# Designing a minibinder against a bacterial polyketide cyclase

The target is a bacterial polyketide cyclase: MAGLVERDGGGGVSVVEVLAEIEAPPERVWAVVSDPRKLSHWDRHVESVAGVPAAGLAEGTRYTTVMRFVAVRGHVAAEVLAFEPPHRAVIRLTGLLDAVVTTTVEPLPGERSLLKHVVDYHFRGGVLGDFAARSLQLLGGAQLVLRHGTLAQKREIERGAGG

The starting binder is: SISDELDGIMEDAVKIVKEKKDKEAIRELAKKVREVAKKSGATKEDTEFIIGVLIDAILLAIENQ

In silico complex, binder last:
Amino acid sequence: MAGLVERDGGGGVSVVEVLAEIEAPPERVWAVVSDPRKLSHWDRHVESVAGVPAAGLAEGTRYTTVMRFVAVRGHVAAEVLAFEPPHRAVIRLTGLLDAVVTTTVEPLPGERSLLKHVVDYHFRGGVLGDFAARSLQLLGGAQLVLRHGTLAQKREIERGAGG
Amino acid sequence: SISDELDGIMEDAVKIVKEKKDKEAIRELAKKVREVAKKSGATKEDTEFIIGVLIDAILLAIENQ
Repeated sequence: MAGLVERDGGGGVSVVEVLAEIEAPPERVWAVVSDPRKLSHWDRHVESVAGVPAAGLAEGTRYTTVMRFVAVRGHVAAEVLAFEPPHRAVIRLTGLLDAVVTTTVEPLPGERSLLKHVVDYHFRGGVLGDFAARSLQLLGGAQLVLRHGTLAQKREIERGAGG
Repeated sequence: SISDELDGIMEDAVKIVKEKKDKEAIRELAKKVREVAKKSGATKEDTEFIIGVLIDAILLAIENQ
């Protein structure tokens, strides 16, 4: 039987992308979005961050986050794969989920910026992992979570710009 | 099968979003996930994590209708 349309799972990457135009120059955007110690300000799922050097991030920096979903806490280890202020960072996450987050900040005319987050993620095996992936896809949850966090970053950045 | 039960739970989640059902409906959904997770041999920790992700996805979807 040869009527099957096959979706190739090679490379196995689920990708979510969010863009936001921000009324602030790249350096101001970068100061917020590149500092994982501020994650709990705008990411409802981040409870705390530990292990970030006082000087901030650089390529090779490792740190941890404690994430909370309702009453459940879990650790996600982070490693900075690229750090190119004020334009680009790539962070690998492992733990509750495995992901690579690419953040870019590009200048726009008029003291504005284009912020982009791209998240490549995988859920490890098992029937529940597959269910979680399907749930996030069907409900739009991965896109919604990333968009919600990105818009919170925008609000925080622009609130500071107005002050 | 376990997969069929999870498909049913997914349909329930979609209904909760479409109809903006209350906390009681969400609790019943979580209960169903726990029952299926036990059958699949999942740990309590993994089960509660998945439920947390699902509940957050539902709430965000409702807010964005």

All structures and binding outcomes here are computed predictions rather than measurements.

## Variant 1

Q: What happens when binder helix 3 takes two swaps, Phe49→Val and Ala57→Leu?

A: The pair is predicted to bind worse, so the start remains the best design so far. Val49 keeps the target's Val72 and Leu96 but loses Phe69, while Leu57 trades target Leu139 for Gly141. Binder Val53 also loses target Leu136. Either swap could be responsible.

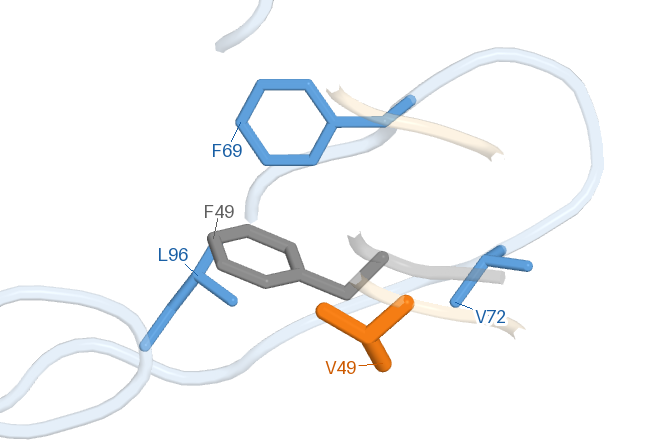
Phe49→Val, with the old side chain gray, the new one orange, and target Phe69, Val72 and Leu96 blue. Dashes in these pictures mark polar contacts in a single prediction; only those that persist from model to model count as bonds in the text.

## Variant 2

Q: Does Val33→Leu, in binder helix 2, make a difference?

A: Predicted binding is about the same, and valine stays. The longer leucine rests against target Phe131, which valine only grazes, but the closer contact brings no evident benefit.

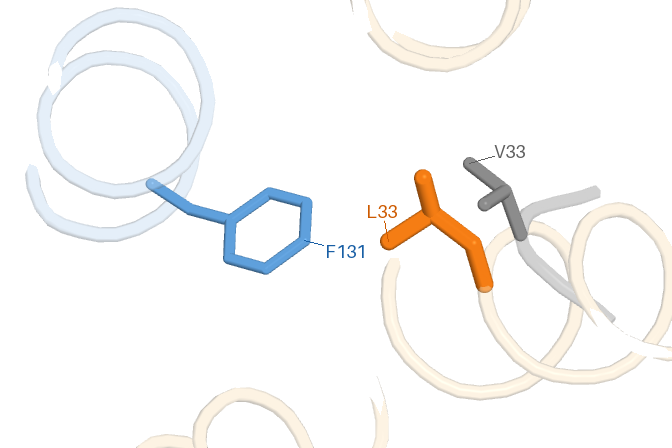
Val33→Leu beside target Phe131.

## Variant 3

Q: What does Glu48→Thr do in binder helix 3?

A: It leaves predicted binding essentially unchanged and is not kept. Both side chains only brush target Val72, suggesting that the charge here matters little.

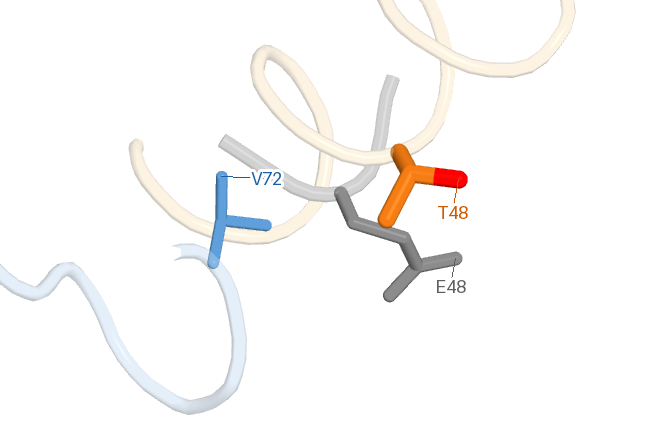
Glu48→Thr near target Val72.

## Variant 4

Q: How does Asn64→Arg, at the end of binder helix 3, fare?

A: The variant is predicted to bind about as well, and asparagine stays. Asn64 lies against target Leu144, whereas arginine finds no lasting partner, so that contact appears dispensable.

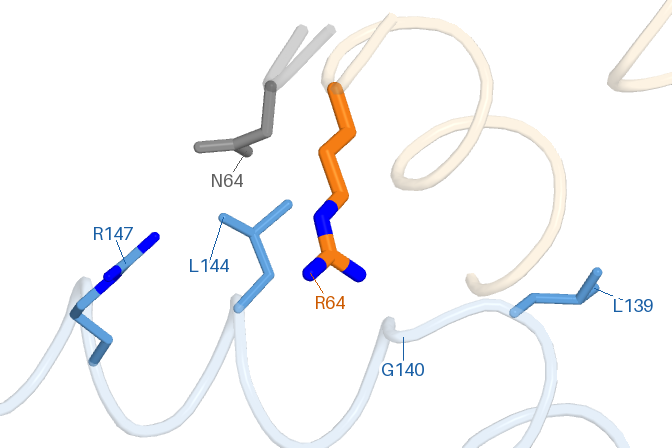
Asn64→Arg with target Leu139, Gly140, Leu144 and Arg147.

## Variant 5

Q: What follows from Leu60→Phe in binder helix 3?

A: This variant is predicted to bind better and becomes the best design so far. Phenylalanine keeps leucine's contacts with target Arg44, Leu144 and Val145 and also reaches His148. The broad ring probably covers this patch more fully, outweighing the lost contact between binder Ala57 and target Leu139.

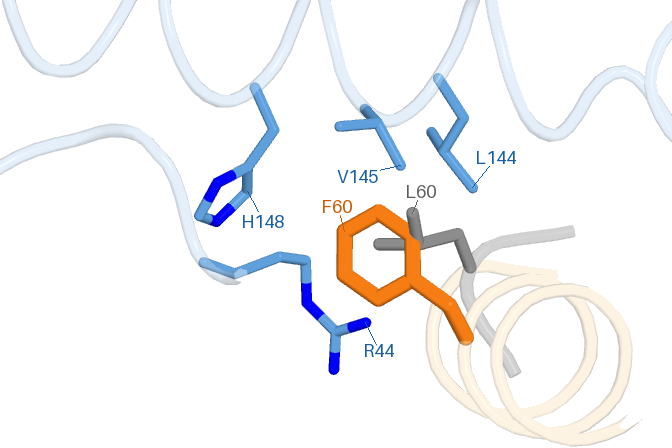
Leu60→Phe among target Arg44, Leu144, Val145 and His148.

## Variant 6

Q: Does lengthening an acidic side chain in binder helix 1, Asp7→Glu, matter?

A: Predicted binding holds level, and the swap is set aside. Either acid forms a salt bridge with target Arg134, so the extra reach seems to add nothing.

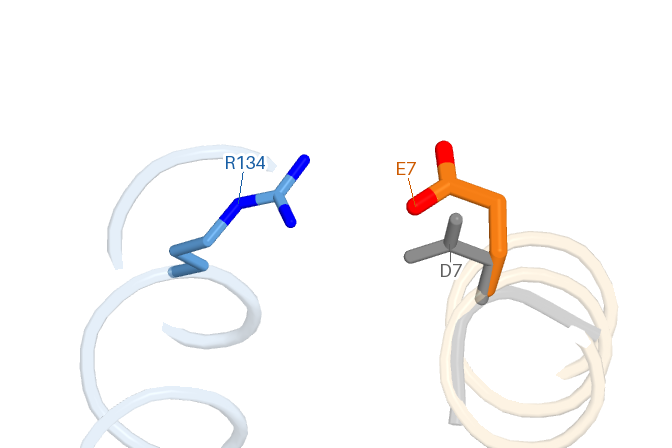
Asp7→Glu beside target Arg134.

## Variant 7

Q: What comes of adding a methyl group to binder helix 3 with Gly52→Ala?

A: Better binding is predicted, and Ala52 joins Phe60 in the best design so far. Glycine only skims target Phe69 and Val70, while alanine nestles against Phe69 and Val72. The methyl may fill a small hydrophobic gap, and alanine also favors a helix more than glycine does.

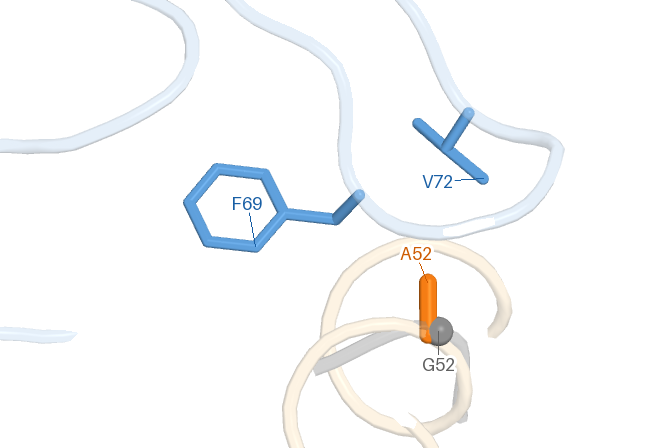
Gly52→Ala with target Phe69 and Val72.

## Variant 8

Q: How does the binder respond to Met10→Ala in helix 1 together with Ala61→Val in helix 3?

A: It is predicted to bind better, and both swaps are carried forward. Ala10 keeps target Phe131 but gives up methionine's contacts with Arg134, Ser135 and Leu138, and binder Ala13 loses target Leu139. Val61 settles against target Leu144, which alanine scarcely reached. Firmer packing at 61 or relief of crowding at 10 could explain the gain, but neither swap is tested alone.

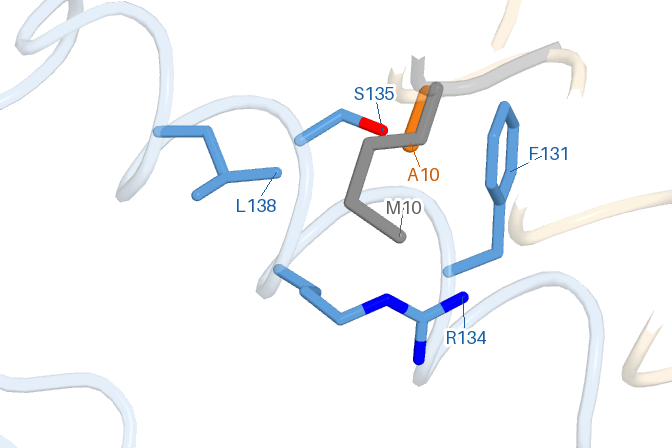
Met10→Ala with target Phe131, Arg134, Ser135 and Leu138.

## Variant 9

Q: What is the effect of Leu54→Ile in binder helix 3?

A: Binding is predicted to be much the same, so leucine stays. Isoleucine keeps target Phe131 and adds Ser135. Binder Ala13 and Ile58 gain target Leu139, while binder Ile55 loses target Val70. These shifts may offset one another.

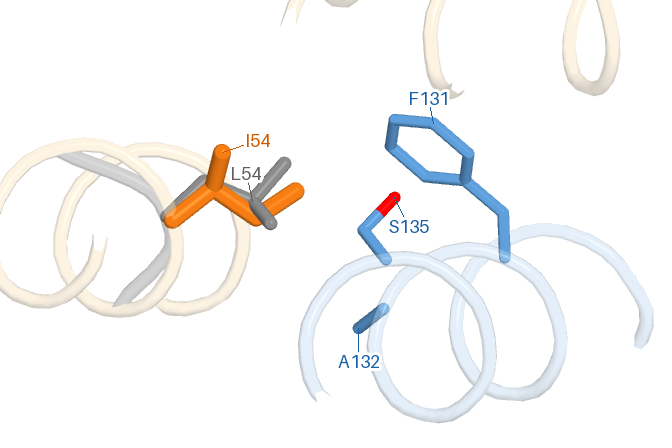
Leu54→Ile near target Phe131, Ala132 and Ser135.

## Variant 10

Q: What happens with Phe49→Glu in binder helix 3?

A: The variant is predicted to bind worse and is dropped. In the best design so far, Phe49 meets target Phe69, Leu96 and Phe123, of which glutamate retains only Leu96. A charged group probably substitutes poorly for a ring in this oily patch. Elsewhere, binder Ala42 and Thr47 lose target Leu128, and binder Asp56 shifts its packing from target His45 to Phe69.

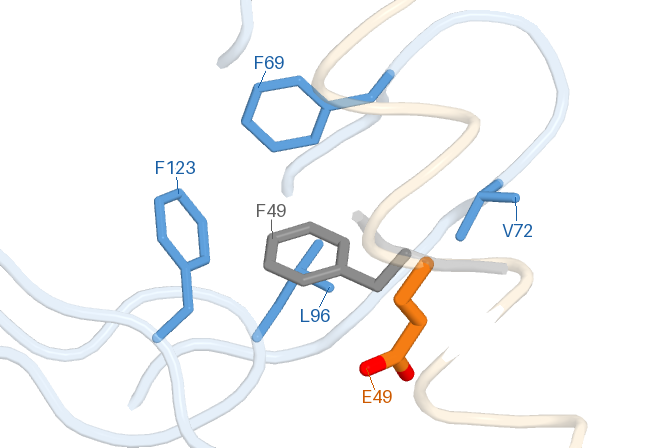
Phe49→Glu among target Phe69, Val72, Leu96 and Phe123.

## Variant 11

Q: How does Val53→Pro, in the middle of binder helix 3, turn out?

A: It is predicted to bind far worse, and valine stays. Valine touches target Phe69, Phe123 and Leu136, but proline keeps only Phe69. Binder Asp46 also loses its salt bridge with target Arg124, and binder Ala42 loses target Leu128. Proline cannot donate a backbone hydrogen bond, so it likely distorts the main binding helix.

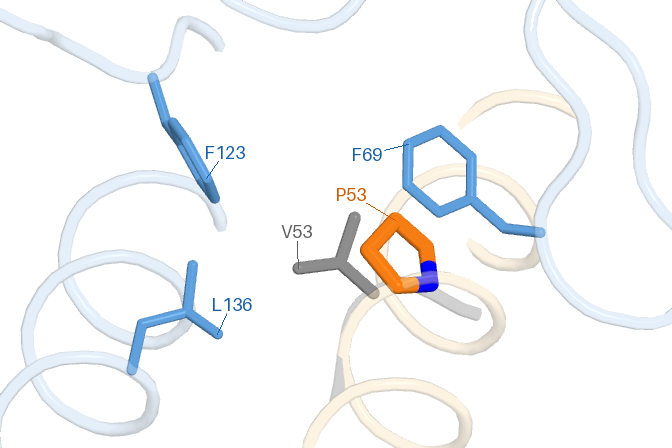
Val53→Pro with target Phe69, Phe123 and Leu136.

## Variant 12

Q: What do Ser3→Glu in binder helix 1 and Ile51→Val in helix 3 do together?

A: Predicted binding hardly moves, and neither is kept. Glu3 just reaches target Val127, where serine had no steady partner, and position 51 stays off the interface. Binder Thr47 loses target Leu128 at no apparent cost.

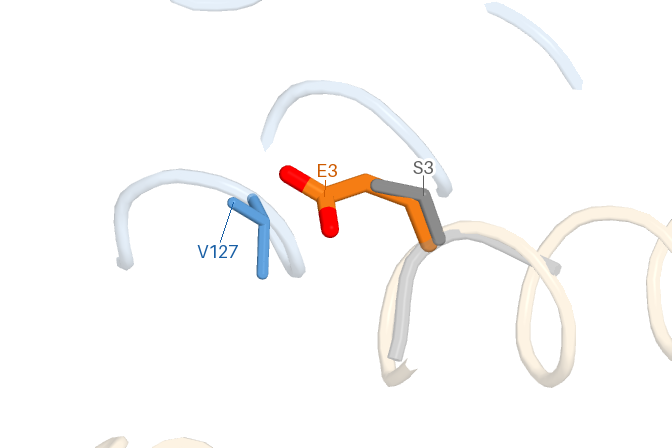
Ser3→Glu near target Val127.

## Variant 13

Q: What if Ile51→Val is paired with Ile55→Val, also in binder helix 3?

A: This pair is predicted to bind about as well as the best design so far, which stands. Val51 has no steady target partner, and Val55 still meets target Val70, so the shorter side chain seems sufficient. Binder Thr47 again loses target Leu128.

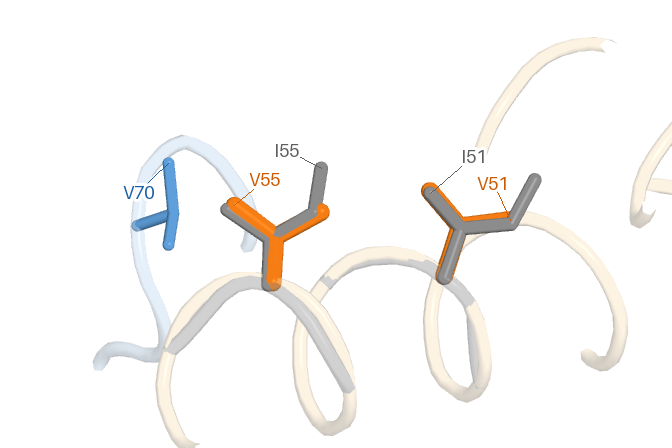
Ile55→Val and Ile51→Val with target Val70.

## Variant 14

Q: Does Val14→Thr in binder helix 1 change anything?

A: Similar binding is predicted, and valine is retained. Threonine has nearly the same shape, which may be why it preserves the contact with target Leu138 despite its polar hydroxyl.

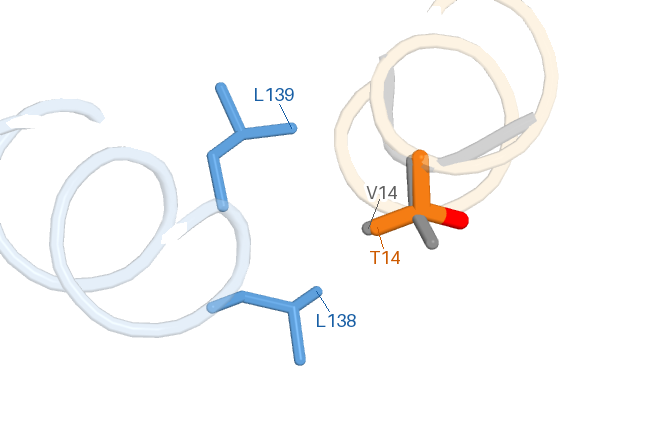
Val14→Thr beside target Leu138 and Leu139.

## Variant 15

Q: How does Phe49→Met fare in binder helix 3?

A: Worse binding is predicted, so phenylalanine stays. Methionine keeps target Leu96 and picks up Val72, but loses Phe69 and Phe123. Binder Thr47 loses target Leu128, and binder Asp56 moves its packing from target His45 to Phe69. Since both methionine and glutamate fall short, this site seems to favor an aromatic ring over hydrophobicity alone.

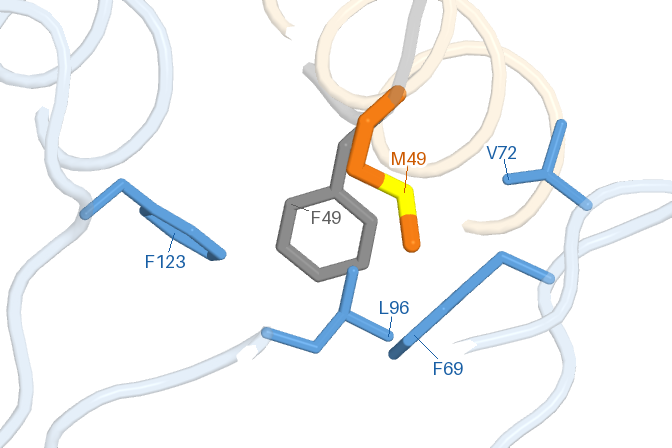
Phe49→Met among target Phe69, Val72, Leu96 and Phe123.

## Variant 16

Q: What results from Glu48→Asp in binder helix 3?

A: The prediction is about the same, and the swap is not adopted. Like glutamate and threonine, aspartate only grazes target Val72, which fits a tolerant position at the rim.

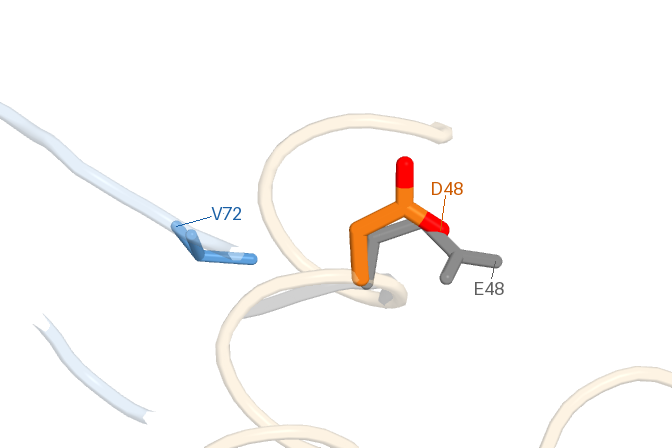
Glu48→Asp near target Val72.

## Variant 17

Q: What does Leu6→Met do in binder helix 1?

A: The variant is predicted to bind worse, and leucine stays. Both residues touch target Val127, Leu128 and Phe131, so their own contacts do not explain the result. Binder Ala10 loses target Phe131 while binder Ala13 gains target Leu139, hinting that helix 1 shifts.

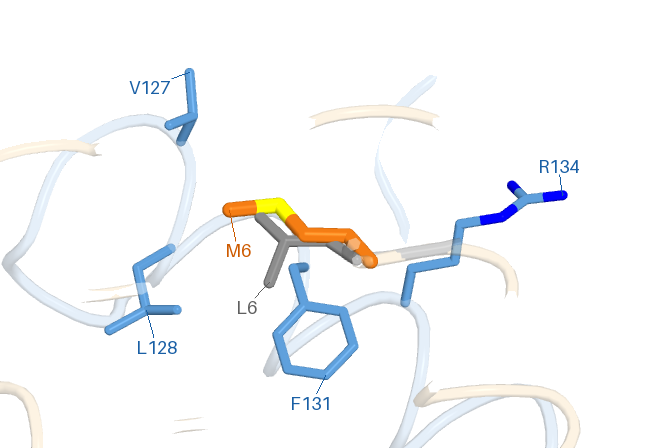
Leu6→Met with target Val127, Leu128, Phe131 and Arg134.

## What this target wants from a binder

The best design overall is variant 8, which carries Met10→Ala, Gly52→Ala, Leu60→Phe and Ala61→Val. It is predicted to bind far better than the start, with a confidently modelled interface.

Its sequence is: SISDELDGIAEDAVKIVKEKKDKEAIRELAKKVREVAKKSGATKEDTEFIIAVLIDAILFVIENQ

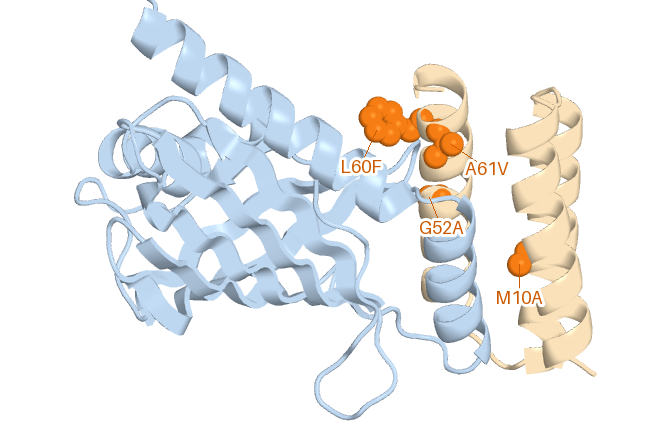
The final complex, with the target pale blue, the binder pale orange, and side chains that differ from the start as orange spheres.

The predictions favor a largely hydrophobic face on binder helix 3, with phenylalanine at 49 against target Phe69, Leu96 and Phe123, and another at 60 reaching target His148. Between them, they favor alanine over glycine at 52 and retain valine at 53, both against target Phe69. Binder Leu6 and Ile50 cover target Leu128 and Phe131. Alanine at 10 and valine at 61 are favored as a pair. In the final model, binder Asp46 and Asp56 form salt bridges with target Arg124 and Arg44, respectively, though no swap tests them.

The predictions disfavor proline at binder position 53 most of all, and also removing the ring at 49 or placing methionine at 6. They are indifferent to the swaps tried at 3, 7, 14, 33, 48, 51, 54, 55 and 64, even where these add contact with the target.